# Fitting a nanobody to a lysine-rich helical surface

A lysine stands out on the helical face of this target, a periplasmic heavy metal sensor from Bacteroidota. It lies between an aspartate and a hydrophobic patch, with more lysines nearby, so a binder meets both charged and oily surfaces.

Target sequence: MKIRFFTLAITCIAVQVLTAQSPYSPYGCLHEKAEEMKADKVAFVTERVGFTTNEAALFWIQYNEFETEMKKLKAIERATKQSLTKDSDEKDYAKVLKVMSDIEKKRFELKTRYFEKYKKILSSEKLFLYYQAEKEYRRFLLDKIAQKGTGKGLPTECMKNKNSR

Starting nanobody: QVQLQESGGGLVQAGGSLRLSCAVSGSYRIPIAGDWYRQAPGKQRELVASLTFEDYTDYADSVKGRFTITRDNAKNTVYLQMNSLKPEDTAVYYCHALVLLRGPSPRAAFYWGQGTQVTVSS

Here is the predicted structure of the unmutated complex.
């Protein structure tokens, strides 16, 4: 795994929390969990797909670019929905709906573009296994959270001082 | 504070051209959506041209083929190029933008410009 790959992941996550050292900071606790889950995903997916060293190096670069663009779209979508207030009129709602429709069009275009980029790195079999592993990782993560969350076992201080799961 | 500054209006003869500009103040990015509306005396404000996320555009039938909405992200400005102007295009033109406000929790809000007069003489 190249150092550049980890640097990109850290940069995308860590930028806004450098001053938040308190264990009670909502960003500190959530940031650490997000980094742990990302590292777990890389290991989980790599093992299930059976990436070669070269495939993994190239694939995870493309994956991180895709995720960065998807995060930008999510932020824009959220901000767009939040622009509506009780005083908004019909043209405001119509414009927000149009923007949301165009964001969905962009999501589809991004997924298609990166599907084609992944095809240049992976065989069709490995690419199918990747998409399957993504779904399995989500299920695995939910089961892991449920196992630790039986009787609400998550750290209370993180839950009180952070919007942890 | 975010302000929208319109410019480029004026008096022009039929068949002529004008380019309207709508500049977004501050270090904010070009709006997520930028629109031009117009309002002739005694009429309701109507949408003329719309530019949304990733430069998807739409136009009122009455201006399609004559008007072009564009933007320049480096200048935080939305433009309306108006060609083949007709006396029926005479109106106050308003910029309307959904502007993304940068920060740790990005927000967006709608803003209106004050309007710029376009008068097309026959």
């Amino acid at each position: 795994m190249k150092i550049r790959f980890f640097t990109l992941a850290i940069t995308c996550i860590a930028v806004q929390v450098l001053t938040a050292q308190s264990p009670y900071s909502p960003y500190g606790c959530l940031h650490e969990k997000a980094e742990e889950m990302k590292a777990d995903k890389v290991a989980f997916v790599t093992e299930r797909v059976g990436f070669t060293t070269n495939e993994a190096a190239l694939f995870w670069i493309q994956y991180n670019e895709f995720e960065t663009e998807m995060k930008k779209l999510k932020a824009i979508e959220r901000a767009t929905k939040q622009s509506l207030t009780k005083d908004s009129d019909e043209k405001d709602y119509a414009k927000v709906l149009k923007v949301m429709s165009d964001i969905e069009k962009k999501r589809f275009e991004l997924k298609t573009r990166y599907f084609e980029k992944y095809k240049k790195i992976l065989s069709s079999e490995k690419l199918f296994l990747y998409y399957q592993a993504e779904k399995e990782y989500r299920r695995f993560l939910l089961d892991k959270i449920a196992q630790k969350g039986t009787g609400k076992g998550l750290p209370t201080e993180c839950m009180k001082n952070k919007n942890s799961r | 504070q975010v302000q929208l500054q319109e410019s480029g209006g004026g008096l022009v003869q039929a068949g002529g051209s004008l380019r309207l500009s709508c500049a977004v103040s501050g270090s904010y990015r070009i709006p997520i959506a930028g629109d031009w509306y117009r309002q002739a005396p005694g009429k309701q404000r109507e949408l003329v041209a719309s530019l949304t996320f990733e430069d998807y555009t739409d136009y009122a039938d009455s201006v399609k083929g004559r008007f072009t909405i564009t933007r320049d992200n480096a200048k935080n400005t939305v433009y309306l190029q108006m060609n083949s102007l007709k006396p029926e295009d005479t109106a106050v033109y308003y910029c309307h933008a959904l502007v993304l406000l940068r920060g740790p929790s990005p927000r967006a809000a709608f803003y209106w410009g004050q309007g710029t007069q376009v008068t097309v003489s026959s």

All structures and binding effects described here came from computation, not measurement. Numbering is sequential along each chain, with no antibody scheme applied. Each candidate was compared with its parent, the best design so far. Residues belong to the nanobody unless assigned to the target.

## Around the target's Lys95 and hydrophobic patch

The first candidate combined Asp35 to Glu with Phe53 to Glu, and predicted binding weakened. In the parent, Asp35 of CDR1 formed a salt bridge with the target's Lys95, while Phe53 of CDR2 lay against its Leu73, Ile76, Ile103 and Lys106. The candidate could not be placed reliably, but a charge seems ill suited to that largely oily patch.

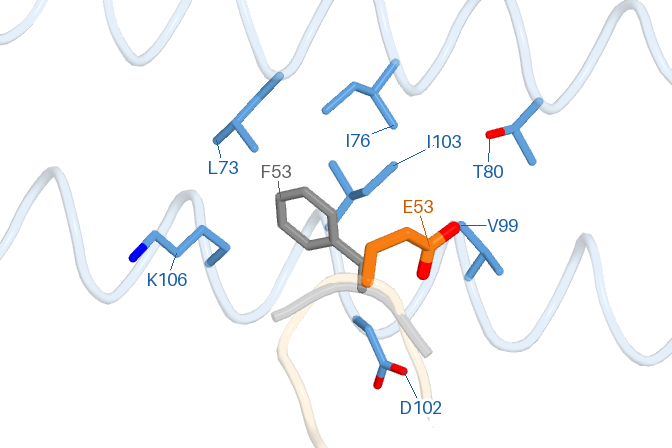
Phe53 to Glu, laid onto the parent's pose near the target's Leu73, Ile76 and Ile103, with the old side chain gray, the new one orange and target residues blue. The close-ups each come from a single predicted structure, whose polar contacts are dashed; some don't hold up in repeat predictions, and the text doesn't count them.

Ser50 to Lys with Phe110 to Tyr was predicted to give a worse binder. Ser50 of CDR2 had hydrogen-bonded to the target's Lys95, and Phe110 of CDR3 had covered its Ser83, Asp92, Lys95 and Val96. No dependable pose emerged. Lysine facing lysine may have been repulsive, or the added hydroxyl may have lacked room.

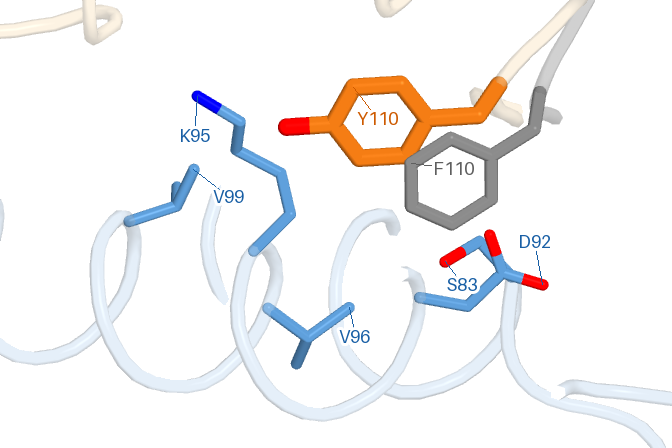
Phe110 to Tyr, laid onto the parent's pose by the target's Ser83, Asp92, Lys95 and Val96.

With Asp35 to Val and Phe53 to Leu, the target was expected to be held more weakly. Valine could not form the salt bridge, and leucine offered less hydrophobic surface than the ring. The pose was uncertain, and either could have been responsible.

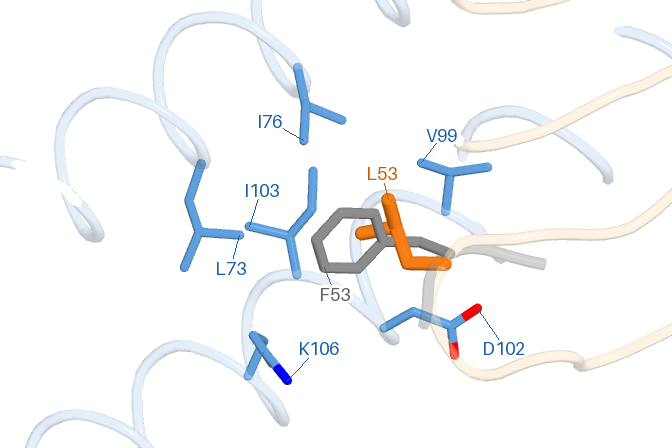
Phe53 to Leu, near the target's Leu73, Ile76, Ile103 and Lys106.

The candidate carrying Asp35 to Asn and Glu54 to Leu was modelled as a weaker binder than the parent. Glu54 of CDR2 had rested against the target's Lys106. Asparagine kept roughly the shape of Asp35 without its charge, perhaps a costly loss, though no trustworthy pose showed this.

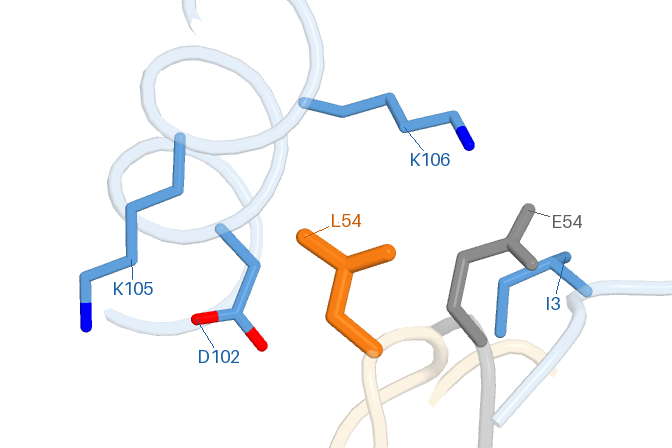
Glu54 to Leu, near the target's Asp102, Lys105 and Lys106.

Between the parent and a candidate with Asp35 to Ala and Thr52 to Tyr, the prediction favored the parent. Thr52 of CDR2 had hydrogen-bonded to the target's Asp102, where a ring may have been too bulky. Placement was again unreliable. Every replacement of Asp35 had fared worse, though each came with a second substitution.

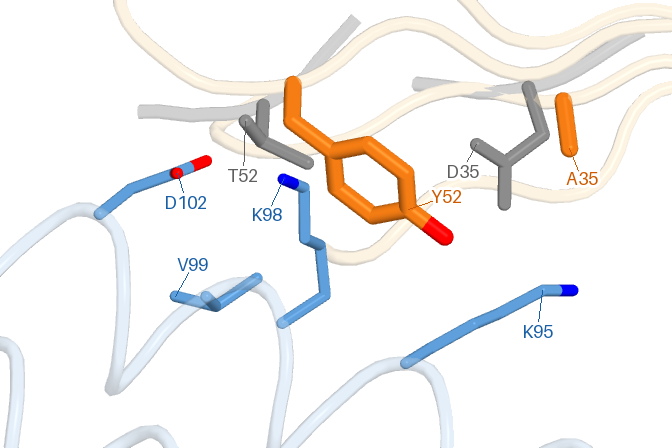
Thr52 to Tyr and Asp35 to Ala, by the target's Lys95, Lys98, Val99 and Asp102.

## CDR3 near the target's Asp92, CDR2 near its Asp102

With Arg107 to Val and Phe110 to Leu, both in CDR3, estimated affinity rose above the parent's. Position 107 only grazed the target's Ala79, before and after. Leu110 retained the target's Asp92 and Lys95 but let go of Ser83 and Val96. His96 gained contact with the target's Lys91 and a hydrogen bond to its Asp92, and Leu98 reached its Val99. Ile32 lost the target's Ile76, and Ser50 its hydrogen bond. The smaller leucine may have let neighbors settle closer. This candidate became the parent.

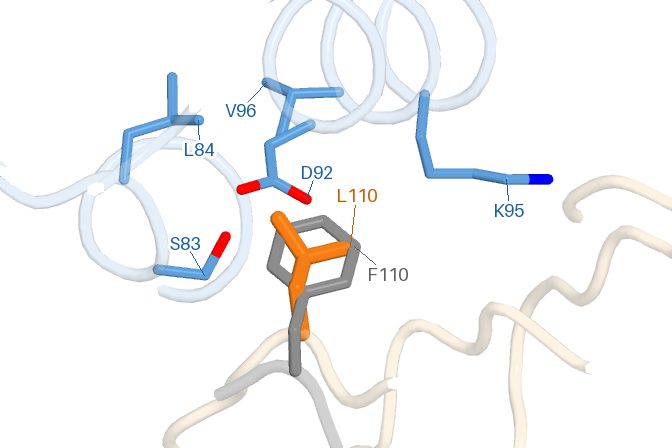
Phe110 to Leu, among the target's Ser83, Asp92, Lys95 and Val96.

Thr52 to Asp with Glu54 to Leu greatly improved predicted binding. Thr52 had touched the target's Lys98 and hydrogen-bonded to its Asp102. Asp52 formed a salt bridge with that lysine, despite lying close to the like charge of Asp102. Leu54 gave up a salt bridge that Glu54 made to the target's Lys106 in this parent, but spread across its Asp102, Lys105 and Lys106. Lysine's long hydrocarbon stem can suit a hydrophobic partner.

Both substitutions were carried forward. Leu54 had earlier appeared in a losing candidate, which suggests that Asn35 was the liability there, although the parents differed.

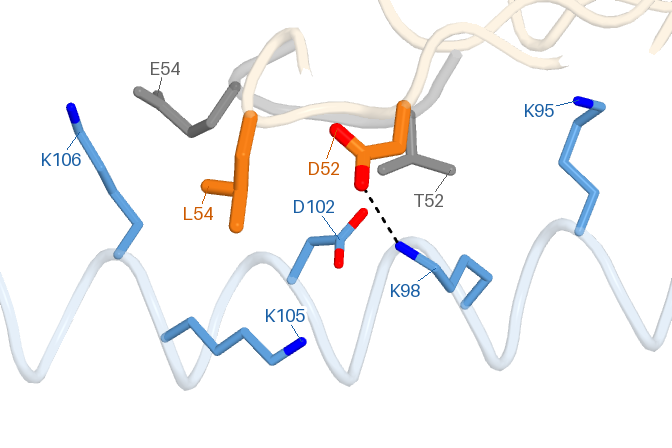
Thr52 to Asp and Glu54 to Leu, facing the target's Lys98, Asp102, Lys105 and Lys106.

Pro106 to Gln with Leu110 to His was predicted to make a much worse binder. Pro106 of CDR3 had sat against the target's Ala75, which glutamine merely brushed. His110 kept the parent's contacts, which now included the target's Ser83, and added a hydrogen bond to that serine. However, Asp52 lost its salt bridge and Phe53 left the target's Leu73 and Asp102, so a local gain may have cost the fit elsewhere.

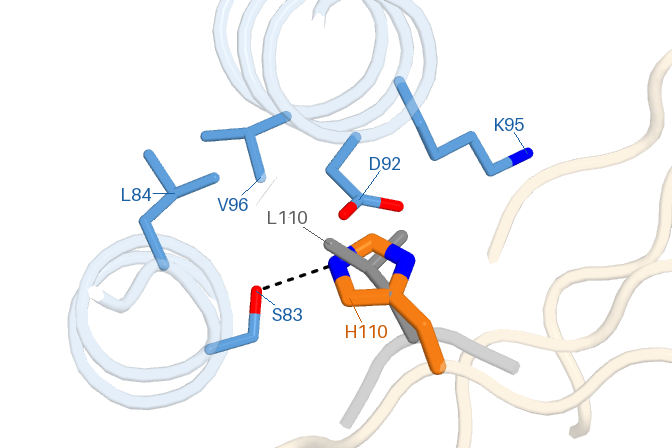
Leu110 to His, beside the target's Ser83, Asp92 and Lys95.

## The CDR2 face and its neighbors

With Ala33 to Gly and Asp52 to Phe, the expected hold on the target was far weaker. Ala33 of CDR1 had only skimmed the target's Lys95 and Val99. No reliable pose was found, but phenylalanine could not have kept the salt bridge to the target's Lys98.

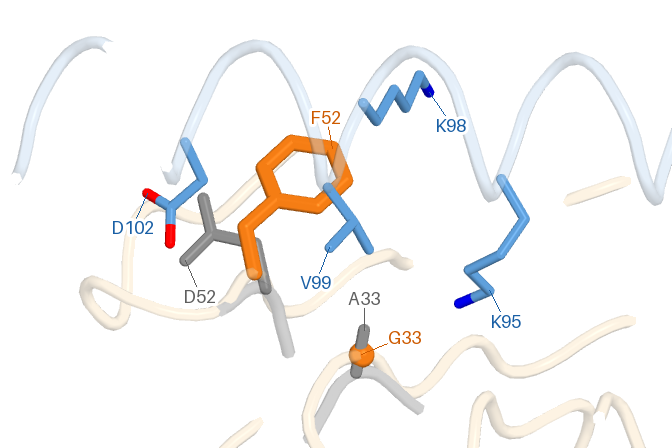
Asp52 to Phe and Ala33 to Gly, near the target's Lys95, Lys98, Val99 and Asp102.

The candidate with Asp52 to Lys and Ala109 to Gly was modelled as a far weaker binder. Ala109 of CDR3 had made little contact with the target's Ser83. Lysine might have paired with the target's Asp102, but it also faced Lys98, plausibly the more important neighbor. The uncertain pose left this unresolved.

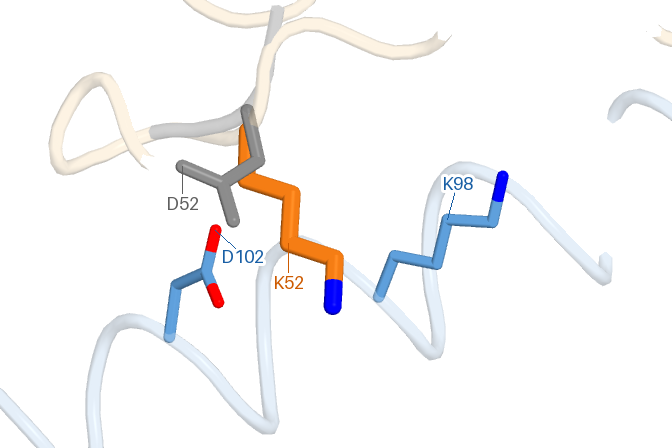
Asp52 to Lys, by the target's Lys98 and Asp102.

Against a candidate with Gly34 to Trp, Asp52 to Ser, Phe53 to Tyr and Leu98 to Phe, the parent was strongly favored in the prediction. Ser52 lost the salt bridge, and Tyr53 lost the target's Leu73 and Ile76 while reaching its Lys106. The extra bulk found no new partners: position 34 of CDR1 still grazed the target's Lys95, and position 98 of CDR3 still met its Thr80 and Val99. The CDR2 losses seemed the likelier cause.

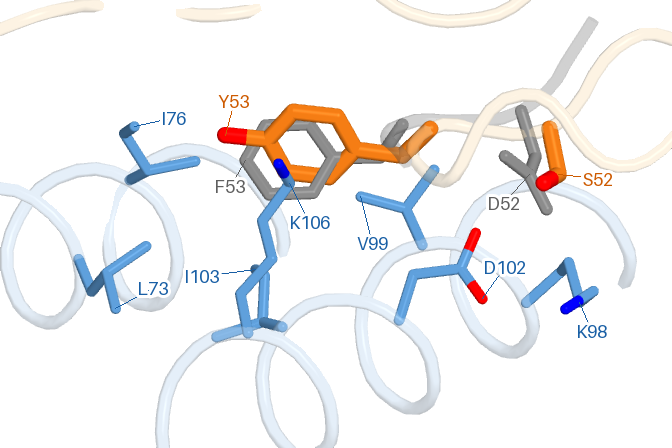
Phe53 to Tyr and Asp52 to Ser, near the target's Leu73, Ile76, Lys98 and Asp102.

With Gly34 to Met, Leu54 to Glu, Pro106 to Leu and Val107 to Arg, estimated affinity fell far below the parent's. Glu54 kept only the target's Lys106, losing Asp102 and Lys105, and Leu110 slipped off its Ser83. Leu106 added the target's Ala79, while positions 34 and 107 stayed marginal. This was consistent with leucine suiting position 54, without isolating it.

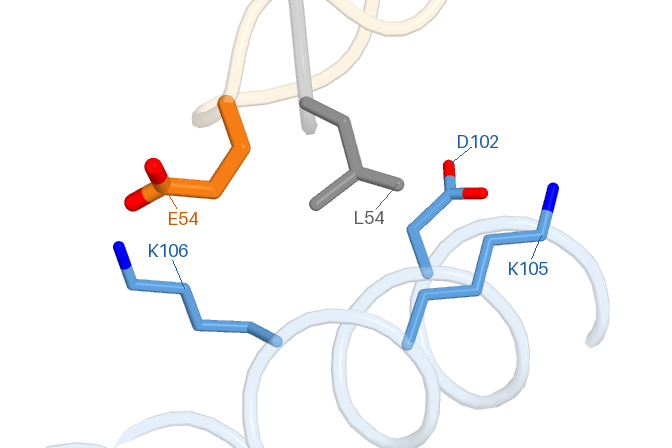
Leu54 to Glu, beside the target's Asp102, Lys105 and Lys106.

## The CDR3 loop along the target's Ala75 and Ala79

Gly34 to Val, Pro104 to Glu, Pro106 to Ala and Ala108 to Gly together improved predicted binding. The direct contacts explained little. Val34 still skimmed the target's Lys95, position 104 had no steady partner, Ala106 kept the target's Ala75, and Gly108 loosened contact with its Ala79.

Elsewhere, Ala33 closed against the target's Lys95 and gained a backbone hydrogen bond to it, while His96 pressed against its Asp92. The loops may have adjusted their shape. All four substitutions passed into the new parent.

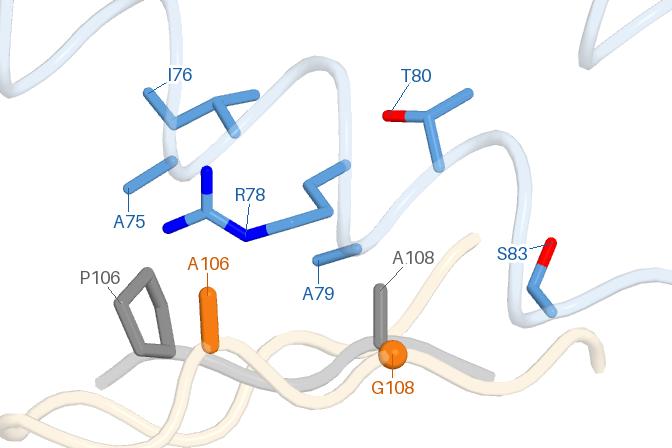
Pro106 to Ala and Ala108 to Gly, along the target's Ala75, Ala79 and Ser83.

Gly108 to Ala with Ala109 to Arg was predicted to be about neutral, and the parent stayed. Ala108 regained the target's Ala79, Arg109 only brushed its Ser83, and Ala33 lost its backbone hydrogen bond. Gain and loss may have cancelled.

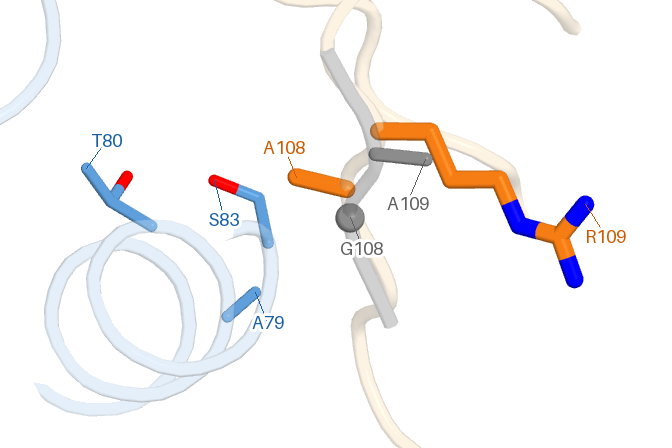
Gly108 to Ala and Ala109 to Arg, near the target's Ala79, Thr80 and Ser83.

With Val34 to Leu, Gly108 to Tyr, Ala109 to Val and Leu110 to Phe, the target was expected to be held far more weakly. The first three positions had made only light contact, while Leu110 had covered the target's Ser83, Asp92 and Lys95. Every substitution added bulk, so crowding was plausible, but the candidate could not be placed with confidence.

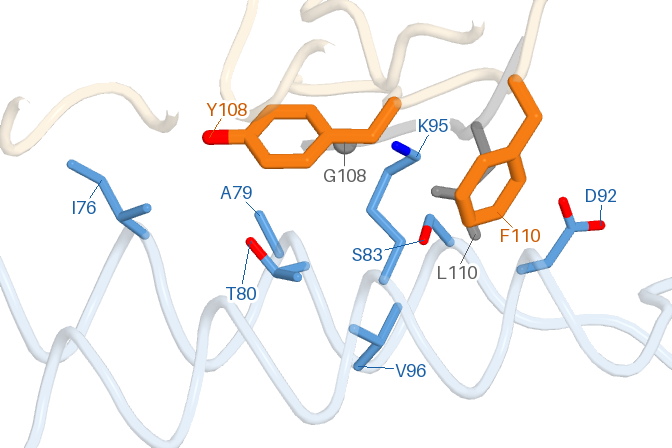
Leu110 to Phe and Gly108 to Tyr, near the target's Ala79, Ser83, Asp92 and Lys95.

## Between the target's Leu73 and Lys98

The candidate with Asp52 to Ser and Phe53 to Ile was modelled as much weaker than the parent. Serine again lost the salt bridge to the target's Lys98. Isoleucine kept the target's Asp102 and Ile103 and added Val99, but no longer reached Leu73 or Ile76. Hydrophobicity alone apparently did not reproduce the ring's coverage.

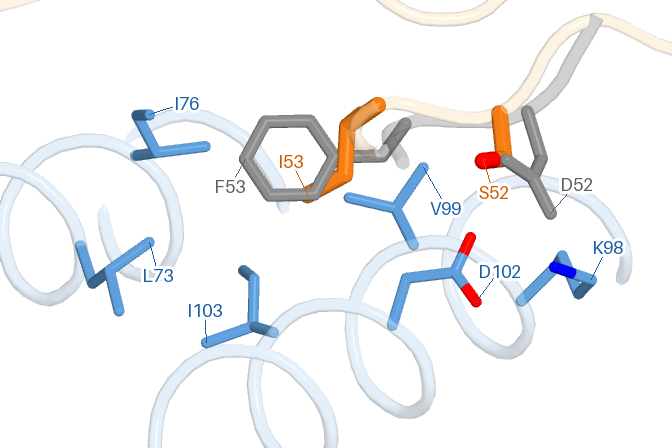
Phe53 to Ile and Asp52 to Ser, by the target's Leu73, Ile76, Lys98 and Ile103.

Between the parent and a candidate with Asp52 to Asn, Leu54 to Phe, Ala97 to Gln and Ala106 to Thr, the prediction heavily favored the parent. Asn52 hydrogen-bonded to the target's Asp102 but made no salt bridge. The pose shifted: Phe54 moved onto the target's Leu73, Ile76 and Ile103, while Phe53 lost Leu73 and Asp102, suggesting that the rings competed. In CDR3, Thr106 left the target's Ala75, and position 97 still only grazed its Lys95. New contacts from Tyr56 did not compensate.

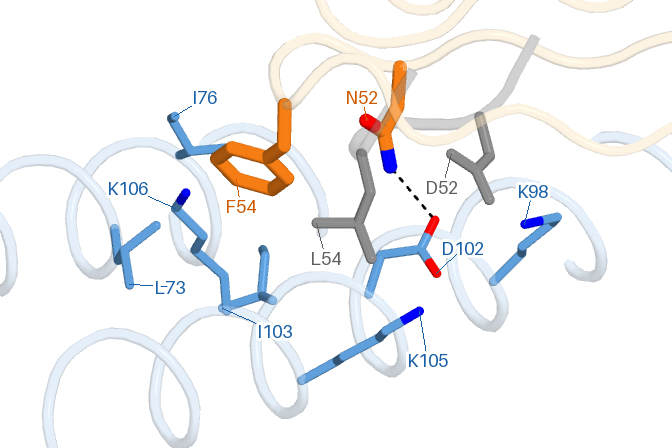
Leu54 to Phe and Asp52 to Asn, near the target's Leu73, Lys98, Asp102 and Lys106.

## What this surface asks of a binder

The best design carried Val34, Asp52, Leu54, Glu104, Ala106, Val107, Gly108 and Leu110. It was predicted to bind far better than the start, with a moderately confident interface.

Final nanobody: QVQLQESGGGLVQAGGSLRLSCAVSGSYRIPIAVDWYRQAPGKQRELVASLDFLDYTDYADSVKGRFTITRDNAKNTVYLQMNSLKPEDTAVYYCHALVLLRGESAVGALYWGQGTQVTVSS

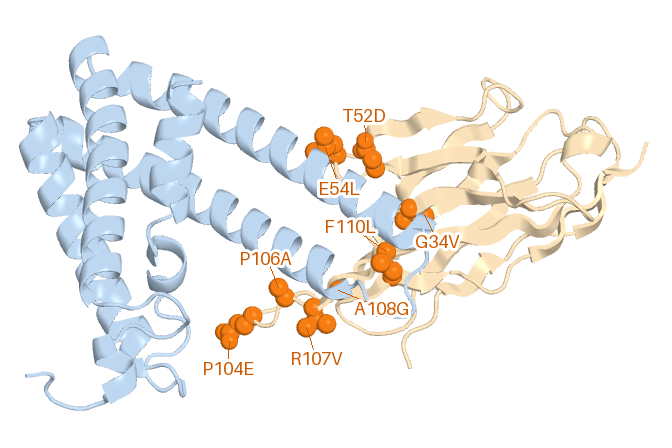
The final complex, with the target pale blue, the binder pale orange and side chains that differ from the start as orange spheres.

Because substitutions always came in groups, individual preferences remained inferences. The predictions favored aspartates at positions 35 and 52, paired with the target's Lys95 and Lys98. They favored Phe53 across its Leu73, Ile76 and Ile103, and Leu54 along its Lys105 and Lys106. In CDR3 they favored Leu110 beside the target's Asp92 and Lys95, with His96 free to hydrogen-bond to that aspartate. Leu98 and Leu100 supplied further hydrophobic contact, and framework residues Tyr37 and Trp112 flanked the target's Lys91.

The predictions disfavored replacing either aspartate or the Phe53 ring, putting lysine at position 50 or 52, and adding bulk at 106 or 108. Overall, they favored short acidic side chains at the target's two central lysines, surrounded by closely fitted hydrophobic ones.